# Designing a minibinder against an Mrr-like protein from Limosilactobacillus reuteri

The target was the restriction system protein Mrr-like N-terminal domain-containing protein from Limosilactobacillus reuteri.

Target sequence: MIDYTTLKHQADGTPTWDAFLGIILKVAVERQDWQSSELIQRTLEEANLPQSMLQMRYPQKSHDLVMRNRVSFALSDLAISGLLDRPKRGLYLPTRRGQELSKEYGINITRTLIHNEPAYKKYKQEKSNQK

Starting binder sequence: HNPEEDLSRVLGSFLRQPRGDEDEDDLIAAIRSVHLSPEGKATAQAIFAALEAEDRDATEALVIRLLILIGQ

The two are predicted to dock like this:
């Protein structure tokens, strides 16, 4: 069981968005495919967060949950990095590369590690070309 | 045409945008279109620095702070 207090965190003690990268991937490799909402929910459960963190909301919208958005942001970053495949909206599959990194690093995946992936470098080059 | 309401909308929308879909230019332009208090200006400068550093956690915290400041 994950001890969430050991995760990378902000000054308020809540996990940073990139603290979820390795947890998402660990959960994702359990199945061939996932609906995005289920993968997010399972990630939040696997992180073992207290209810007070799970219920945190942005100040201006009651339905916008902070932890869910951080997980969603990390999920998209994994897809950009090629560790998940997103063949259509709402559907995610682990890739072979995602399985390899999850096996090697467990939950200790950093944004620096996955931003060195060829798919992420291609994404950054394409963004740079949009000047 | 109400700059503070437009800014509030852009700040909130930015927080919900998935990775890869963020419109940083729209955020910057909206921030620059509003007269801000000294604290708001300092927060805005910190947002710009956090965006350049690609520090999402700092950006999120600062965007929330600016939302609170302009919503007073």
């Amino acid at each position: 069981m994950i001890d969430y207090t050991t995760l990378k965190h902000q000054a308020d003690g809540t996990p940073t968005w990139d603290a979820f990268l390795g947890i998402i991937l660990k959960v994702a490799v359990e199945r061939q495919d996932w609906q995005s909402s289920e993968l997010i929910q399972r990630t939040l459960e696997e992180a073992n967060l207290p209810q007070s963190m799970l219920q945190m909301r942005y100040p201006q919208k009651s339905h916008d949950l902070v932890m869910r958005n951080r997980v969603s942001f990390a999920l998209s970053d994994l897809a950009i990095s090629g560790l998940l495949d997103r063949p259509k909206r709402g559907l995610y599959l682990p890739t072979r590369r995602g399985q390899e990194l999850s096996k090697e690093y467990g939950i200790n995946i950093t944004r620096t590690l996955i931003h060195n992936e060829p798919a992420y470098k291609k994404y950054k080059q394409e963004k740079s070309n949009q000047k | 045409h109400n700059p503070e309401e437009d800014l509030s909308r852009v700040l909130g929308s930015f927080l919900r945008q998935p990775r890869g879909d963020e419109d940083e230019d729209d955020l910057i332009a909206a921030i620059r279109s509003v007269h801000l208090s000294p604290e708001g200006k300092a927060t805005a400068q910190a947002i710009f620095a956090a965006l350049e550093a690609e520090d999402r956690d700092a950006t999120e915290a600062l965007v929330i702070r600016l939302l609170i400041l302009i919503g007073q």

Nothing here was tested at the bench: the structures and all effects on binding are computed predictions.

## Binder positions 15, 16 and 56

The first mutant was R16T, in binder helix 1, where the arginine lay against target D64 and formed a salt bridge with it. Predicted affinity was much lower than for the starting design, and the mutant could not be placed on the target with confidence. Threonine is short and neutral, so losing the charge pair is a plausible cause, and its branched side chain also suits a helix less well.

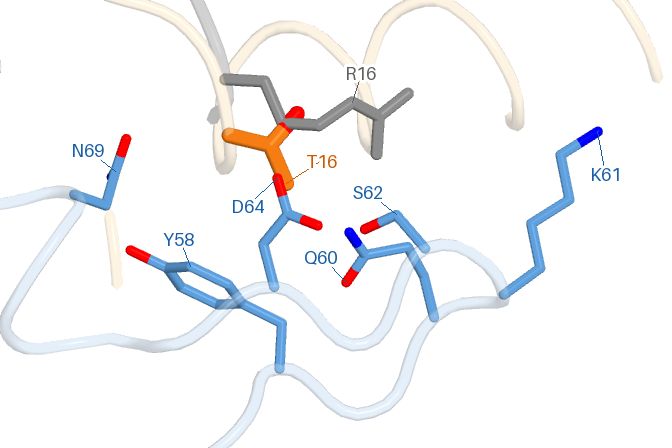
R16T near target Y58, D64 and N69, with the old side chain in gray, the new one in orange and target residues in blue. Here and below, any dashes link polar atoms that lie close in one sampled model; the text counts only contacts that most of the models share.

Next door, L15M replaced a leucine that rested against target Y58. The predicted effect was strongly positive, and this became the best design so far, with M15 carried forward. Methionine still touched Y58, but the binder shifted: its E4 reached target Q60, and its E5 formed a salt bridge with target K61. Binder R19 left target F73 and S76, while binder R16 kept its salt bridge to target D64 without the close packing. The flexible, unbranched methionine may have let the helix settle more comfortably against the tyrosine ring.

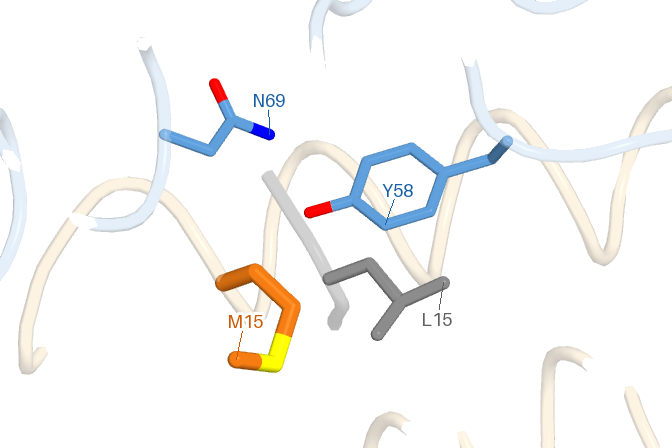
L15M beside target Y58 and N69.

In binder helix 4, R56Q changed an arginine that lay against two aromatic target residues, W17 and F73. It scored far below the L15M design. No reliable bound arrangement emerged. Arginine offers aromatic rings a long side chain ending in a flat, positively charged group, and glutamine probably could not replace that combination.

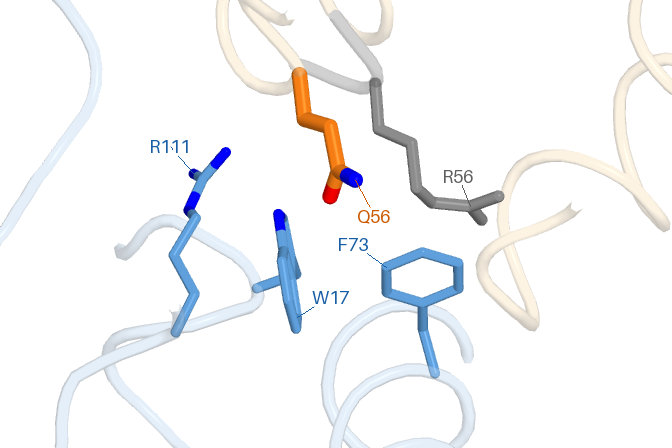
R56Q with target W17, F73 and R111.

M15A cut the binder methionine touching target Y58 back to a methyl group. The calculation strongly disfavored it and gave no dependable placement. Alanine is a good helix former, so missing contact surface is the likelier explanation. Both leucine and methionine had been large enough to reach the tyrosine.

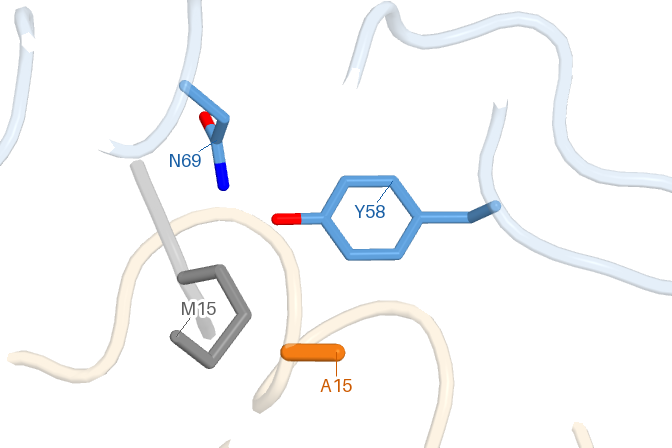
M15A beside target Y58 and N69.

R56H put a histidine where the binder's arginine met target W17 and F73. Predicted affinity fell far below that of the best design so far. Histidine still touched both rings, but the binder moved, its P18 leaving target F73, S76 and I80 as its R19 returned to F73. Merely touching the aromatic pair was apparently insufficient. Like glutamine, histidine is shorter than arginine and is mostly uncharged, which suggests that reach, charge or both mattered.

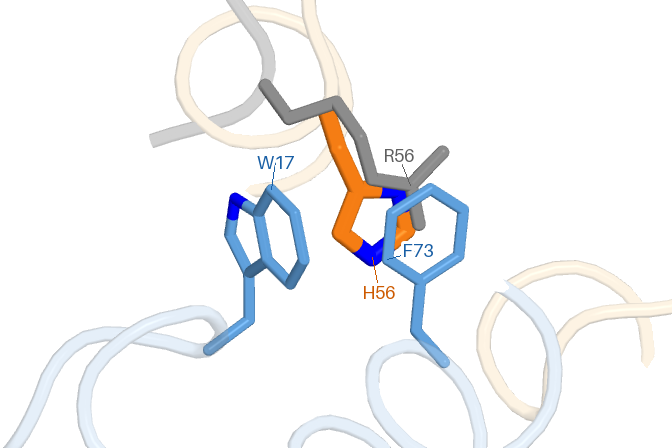
R56H against target W17 and F73.

R16L removed an arginine that, in the L15M design, paired with target D64, leaned on target N69 and made backbone hydrogen bonds to target S72 and F73. The predicted effect was strongly negative, and the binder's position became uncertain. Leucine is comfortable in helices yet fared badly, as threonine had, pointing toward the loss of a long, positive side chain as the shared cause.

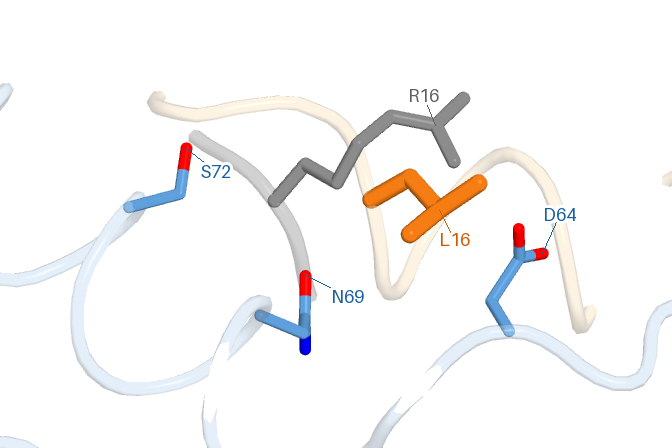
R16L near target D64, N69 and S72.

## The target's Y58 to D64 loop and the surrounding charges

D21Q+I64L changed two parts of the binder. D21, in a loop, formed a salt bridge with target K131, while I64 in helix 4 sat against target Y58 and P59. The pair scored far below the best design so far and yielded no trustworthy complex. Glutamine removed a charge and leucine moved a branch point in a hydrophobic contact. Either could have been responsible, since neither was tried alone.

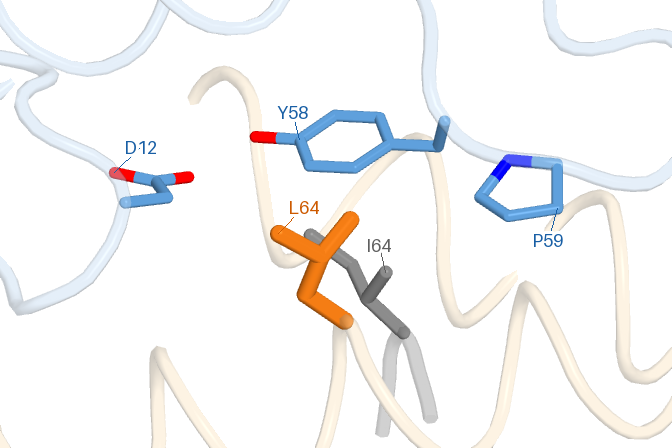
I64L near target D12, Y58 and P59, with the mutant laid onto the earlier design's pose.

One turn along helix 4, L67Q replaced a leucine that touched target P59 and Q60 and made a backbone hydrogen bond to Q60. Predicted affinity was much lower, with no clear binding mode. A proline ring presents a nonpolar surface, which leucine presumably covered better than a polar amide could.

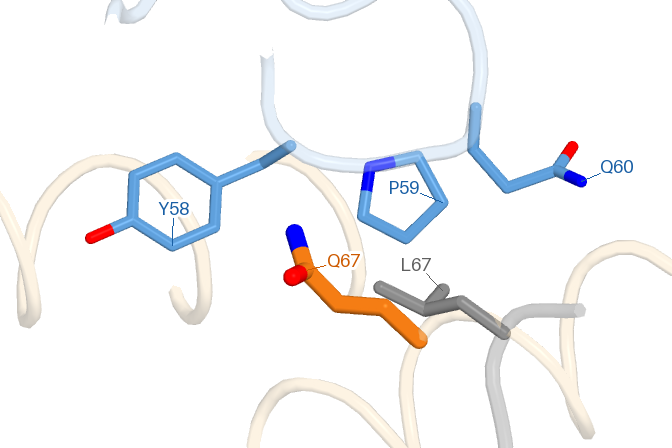
L67Q alongside target Y58, P59 and Q60.

E5Y+R16Q altered two charged residues of binder helix 1: E5, paired with target K61, and R16, paired with target D64 and also contacting N69, S72 and F73. This mutant was heavily disfavored by the calculation and could not be positioned reliably. Neither replacement can form a salt bridge. The result fit the earlier losses with neutral residues at position 16, although the tyrosine's share is unknown.

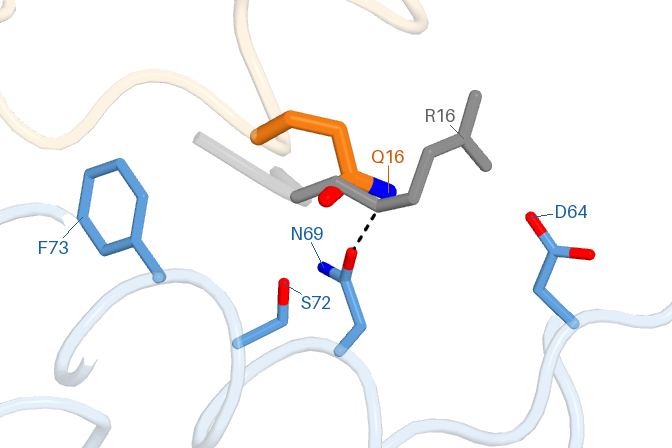
R16Q with target D64, N69, S72 and F73.

L11M exchanged another helix 1 leucine that lay on target Y58. The predicted effect was negative, though milder than the preceding losses. Methionine found no consistent partner. Binder E4 and E5 lost their packing against target Q60 and K61, and binder G12 lost a backbone hydrogen bond to target N69, while binder R19 gained contacts with target F73, S76 and D77. Leucine's compact shape may have held this stretch against the loop. The swap that had helped at position 15 did not transfer to a site one turn away.

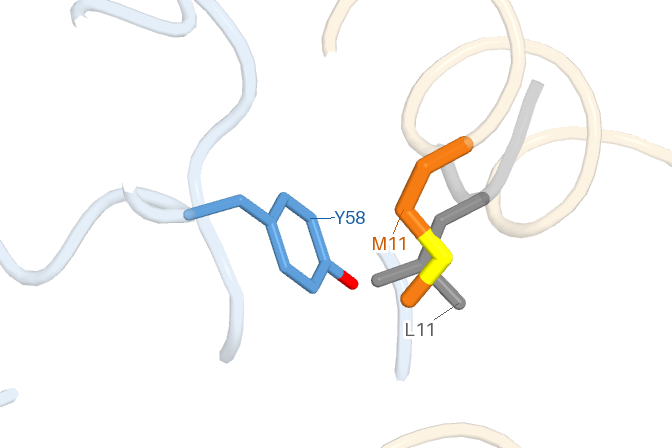
L11M next to target Y58.

I28T+D57M combined a substitution in binder helix 2, where I28 had no persistent target contact, with one in helix 4. There, D57 touched target T16 and formed a salt bridge with target R111, but also sat near the like charge of target D18. The mutant scored far below the L15M design, and its placement was unresolved. Any relief from repulsion may have been outweighed by the lost salt bridge, or threonine may have weakened the binder's own fold.

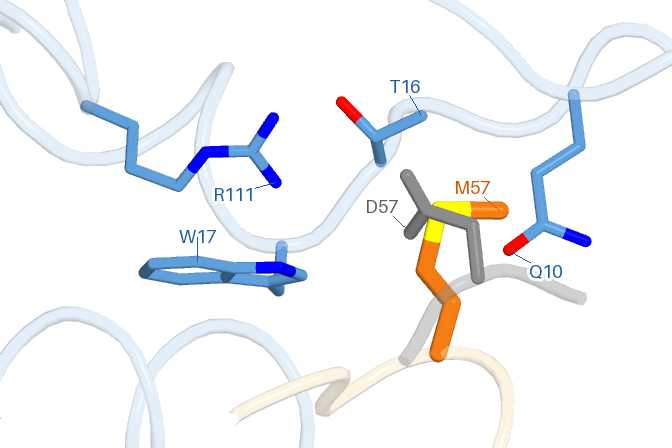
D57M among target Q10, T16, W17 and R111.

E4D+I70Q involved residues near the two ends of the binder. E4 rested on target Q60, which I70 only grazed. Predicted affinity dropped sharply, and no convincing complex was found. These modest contacts do not readily explain so large a loss, although aspartate is both shorter than glutamate and less suited to a helix.

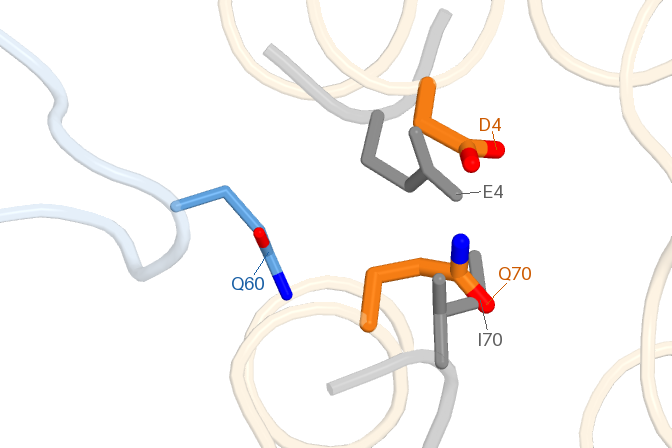
E4D+I70Q around target Q60, with the mutant laid onto the earlier design's pose.

S8Y enlarged a helix 1 serine that hydrogen bonded to the backbone of target P59 and touched target Q60. The calculation strongly disfavored it. Tyrosine kept the contact with Q60 but not the hydrogen bond, and binder E4, E5 and L11 lost their packing on the target loop. Binder R16 gained packing against target D64, and binder R19 reached target F73 and S76. The bulky ring probably crowded the start of the helix away from the loop.

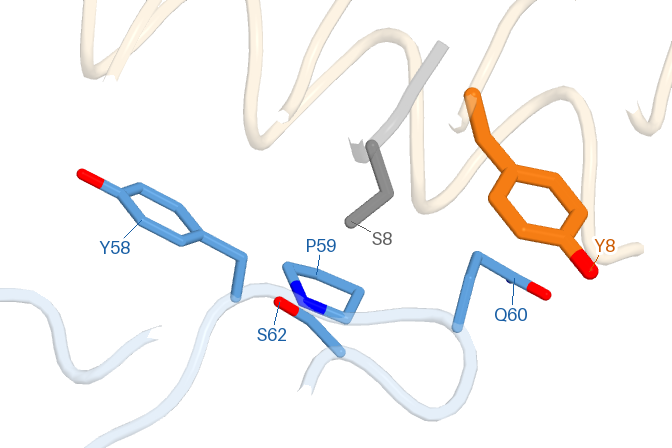
S8Y beside target Y58, P59, Q60 and S62.

## The face around target N69, R70 and F73

P18S+E60V changed both contacting helices. Binder P18 lay against target F73, S76 and I80, while binder E60 hydrogen bonded to target Q10 and Y58 and formed a salt bridge with target R70. The predicted effect was large and negative. The binder adopted a different pose, with its S18 hydrogen bonding to target D64 and N69 and its V60 touching target Y58 and F73. Valine cannot reproduce glutamate's polar network, a plausible cost, but the two substitutions were not separated.

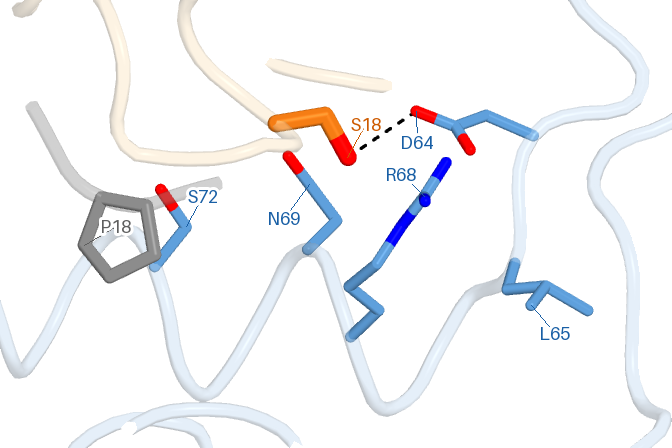
P18S near target D64, R68, N69 and S72, with the old binder laid onto the new pose.

R56H+D57N replaced adjacent charges in binder helix 4: the arginine on target W17 and F73, and the aspartate near target T16, D18 and R111. It scored far below the best design so far, without a well-defined bound structure. R56H had been very costly alone, so this result says little about whether removing the negative charge beside target D18 could be useful.

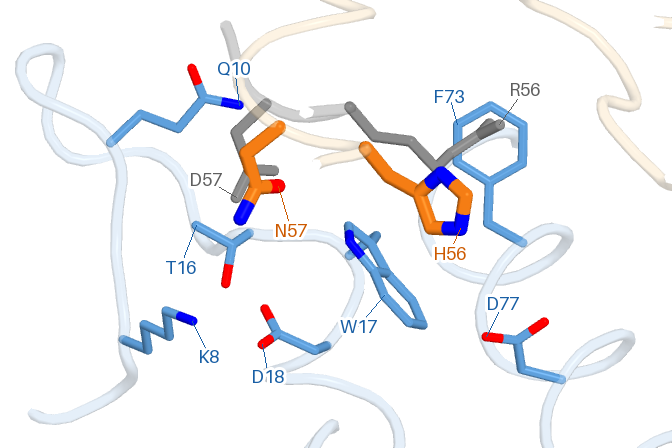
R56H+D57N with target T16, W17, D18 and F73.

Q17M+P18N changed the end of binder helix 1, where Q17 brushed target F73 and S76, and P18 sat against those residues and target I80. Predicted affinity was higher than for the L15M design, and both substitutions were kept. M17 had no consistent target contact, whereas N18 hydrogen bonded to target N69 and lay against N69 and F73. The binder shifted, bringing its L7, L11 and F14 onto target Q60, D64 and Y58, respectively, while its E4 and E5 let go of target Q60 and K61.

Asparagine's amide may suit this partly polar surface, and removing proline may have relaxed the end of the helix. Serine had also reached target N69 in a disfavored double mutant, however, so that hydrogen bond alone guaranteed nothing, and an indirect contribution from M17 remains possible.

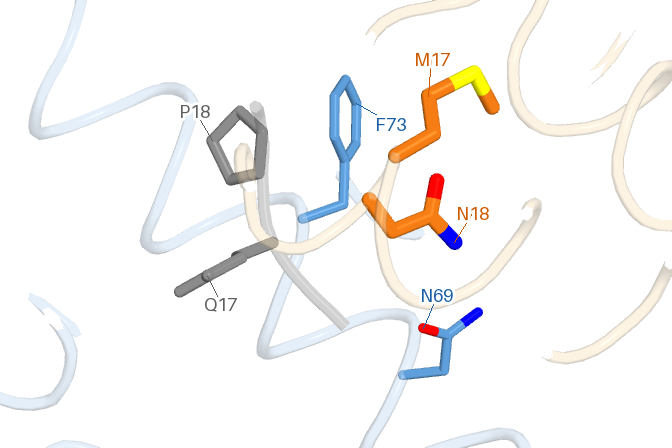
Q17M+P18N near target N69 and F73, with the old binder laid onto the new pose.

## The interface as a whole

The best design overall was L15M+Q17M+P18N. It scored far above the starting design, and its interface was predicted with confidence.

Final binder sequence: HNPEEDLSRVLGSFMRMNRGDEDEDDLIAAIRSVHLSPEGKATAQAIFAALEAEDRDATEALVIRLLILIGQ

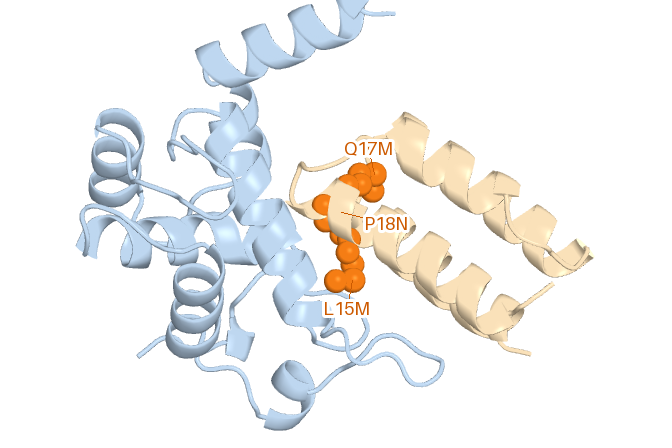
The whole final complex, with the target in pale blue, the binder in pale orange and the side chains changed by L15M+Q17M+P18N as orange spheres.

The predictions favor a binder that covers the target's Y58, P59 and Q60 with hydrophobic side chains from two helices, here L7, L11 and F14 together with I64, L67 and I68. They favor leucine over methionine at binder position 11, but methionine over leucine or alanine at position 15, which finally lay against target D64. L15M was the only gain traced to a single substitution. At the target's aromatic pair, W17 and F73, the preferred residue was binder R56. Nearby, binder N18, introduced together with M17, supplied an amide for target N69.

Acidic binder residues met the target's basic ones in the final model: E60 with target R70, D21 with target R86 and R89, and E54 with target K124. These look worth preserving, although none was changed alone. Binder R16 and the small S8 were also preferred whenever tested, but neither was among the final contacts, so their roles may depend on the pose.

The calculations argue against shorter, neutral replacements for binder R16 or R56, a tiny side chain at position 15, a bulky one at position 8, and a polar one at position 67, facing the target's proline.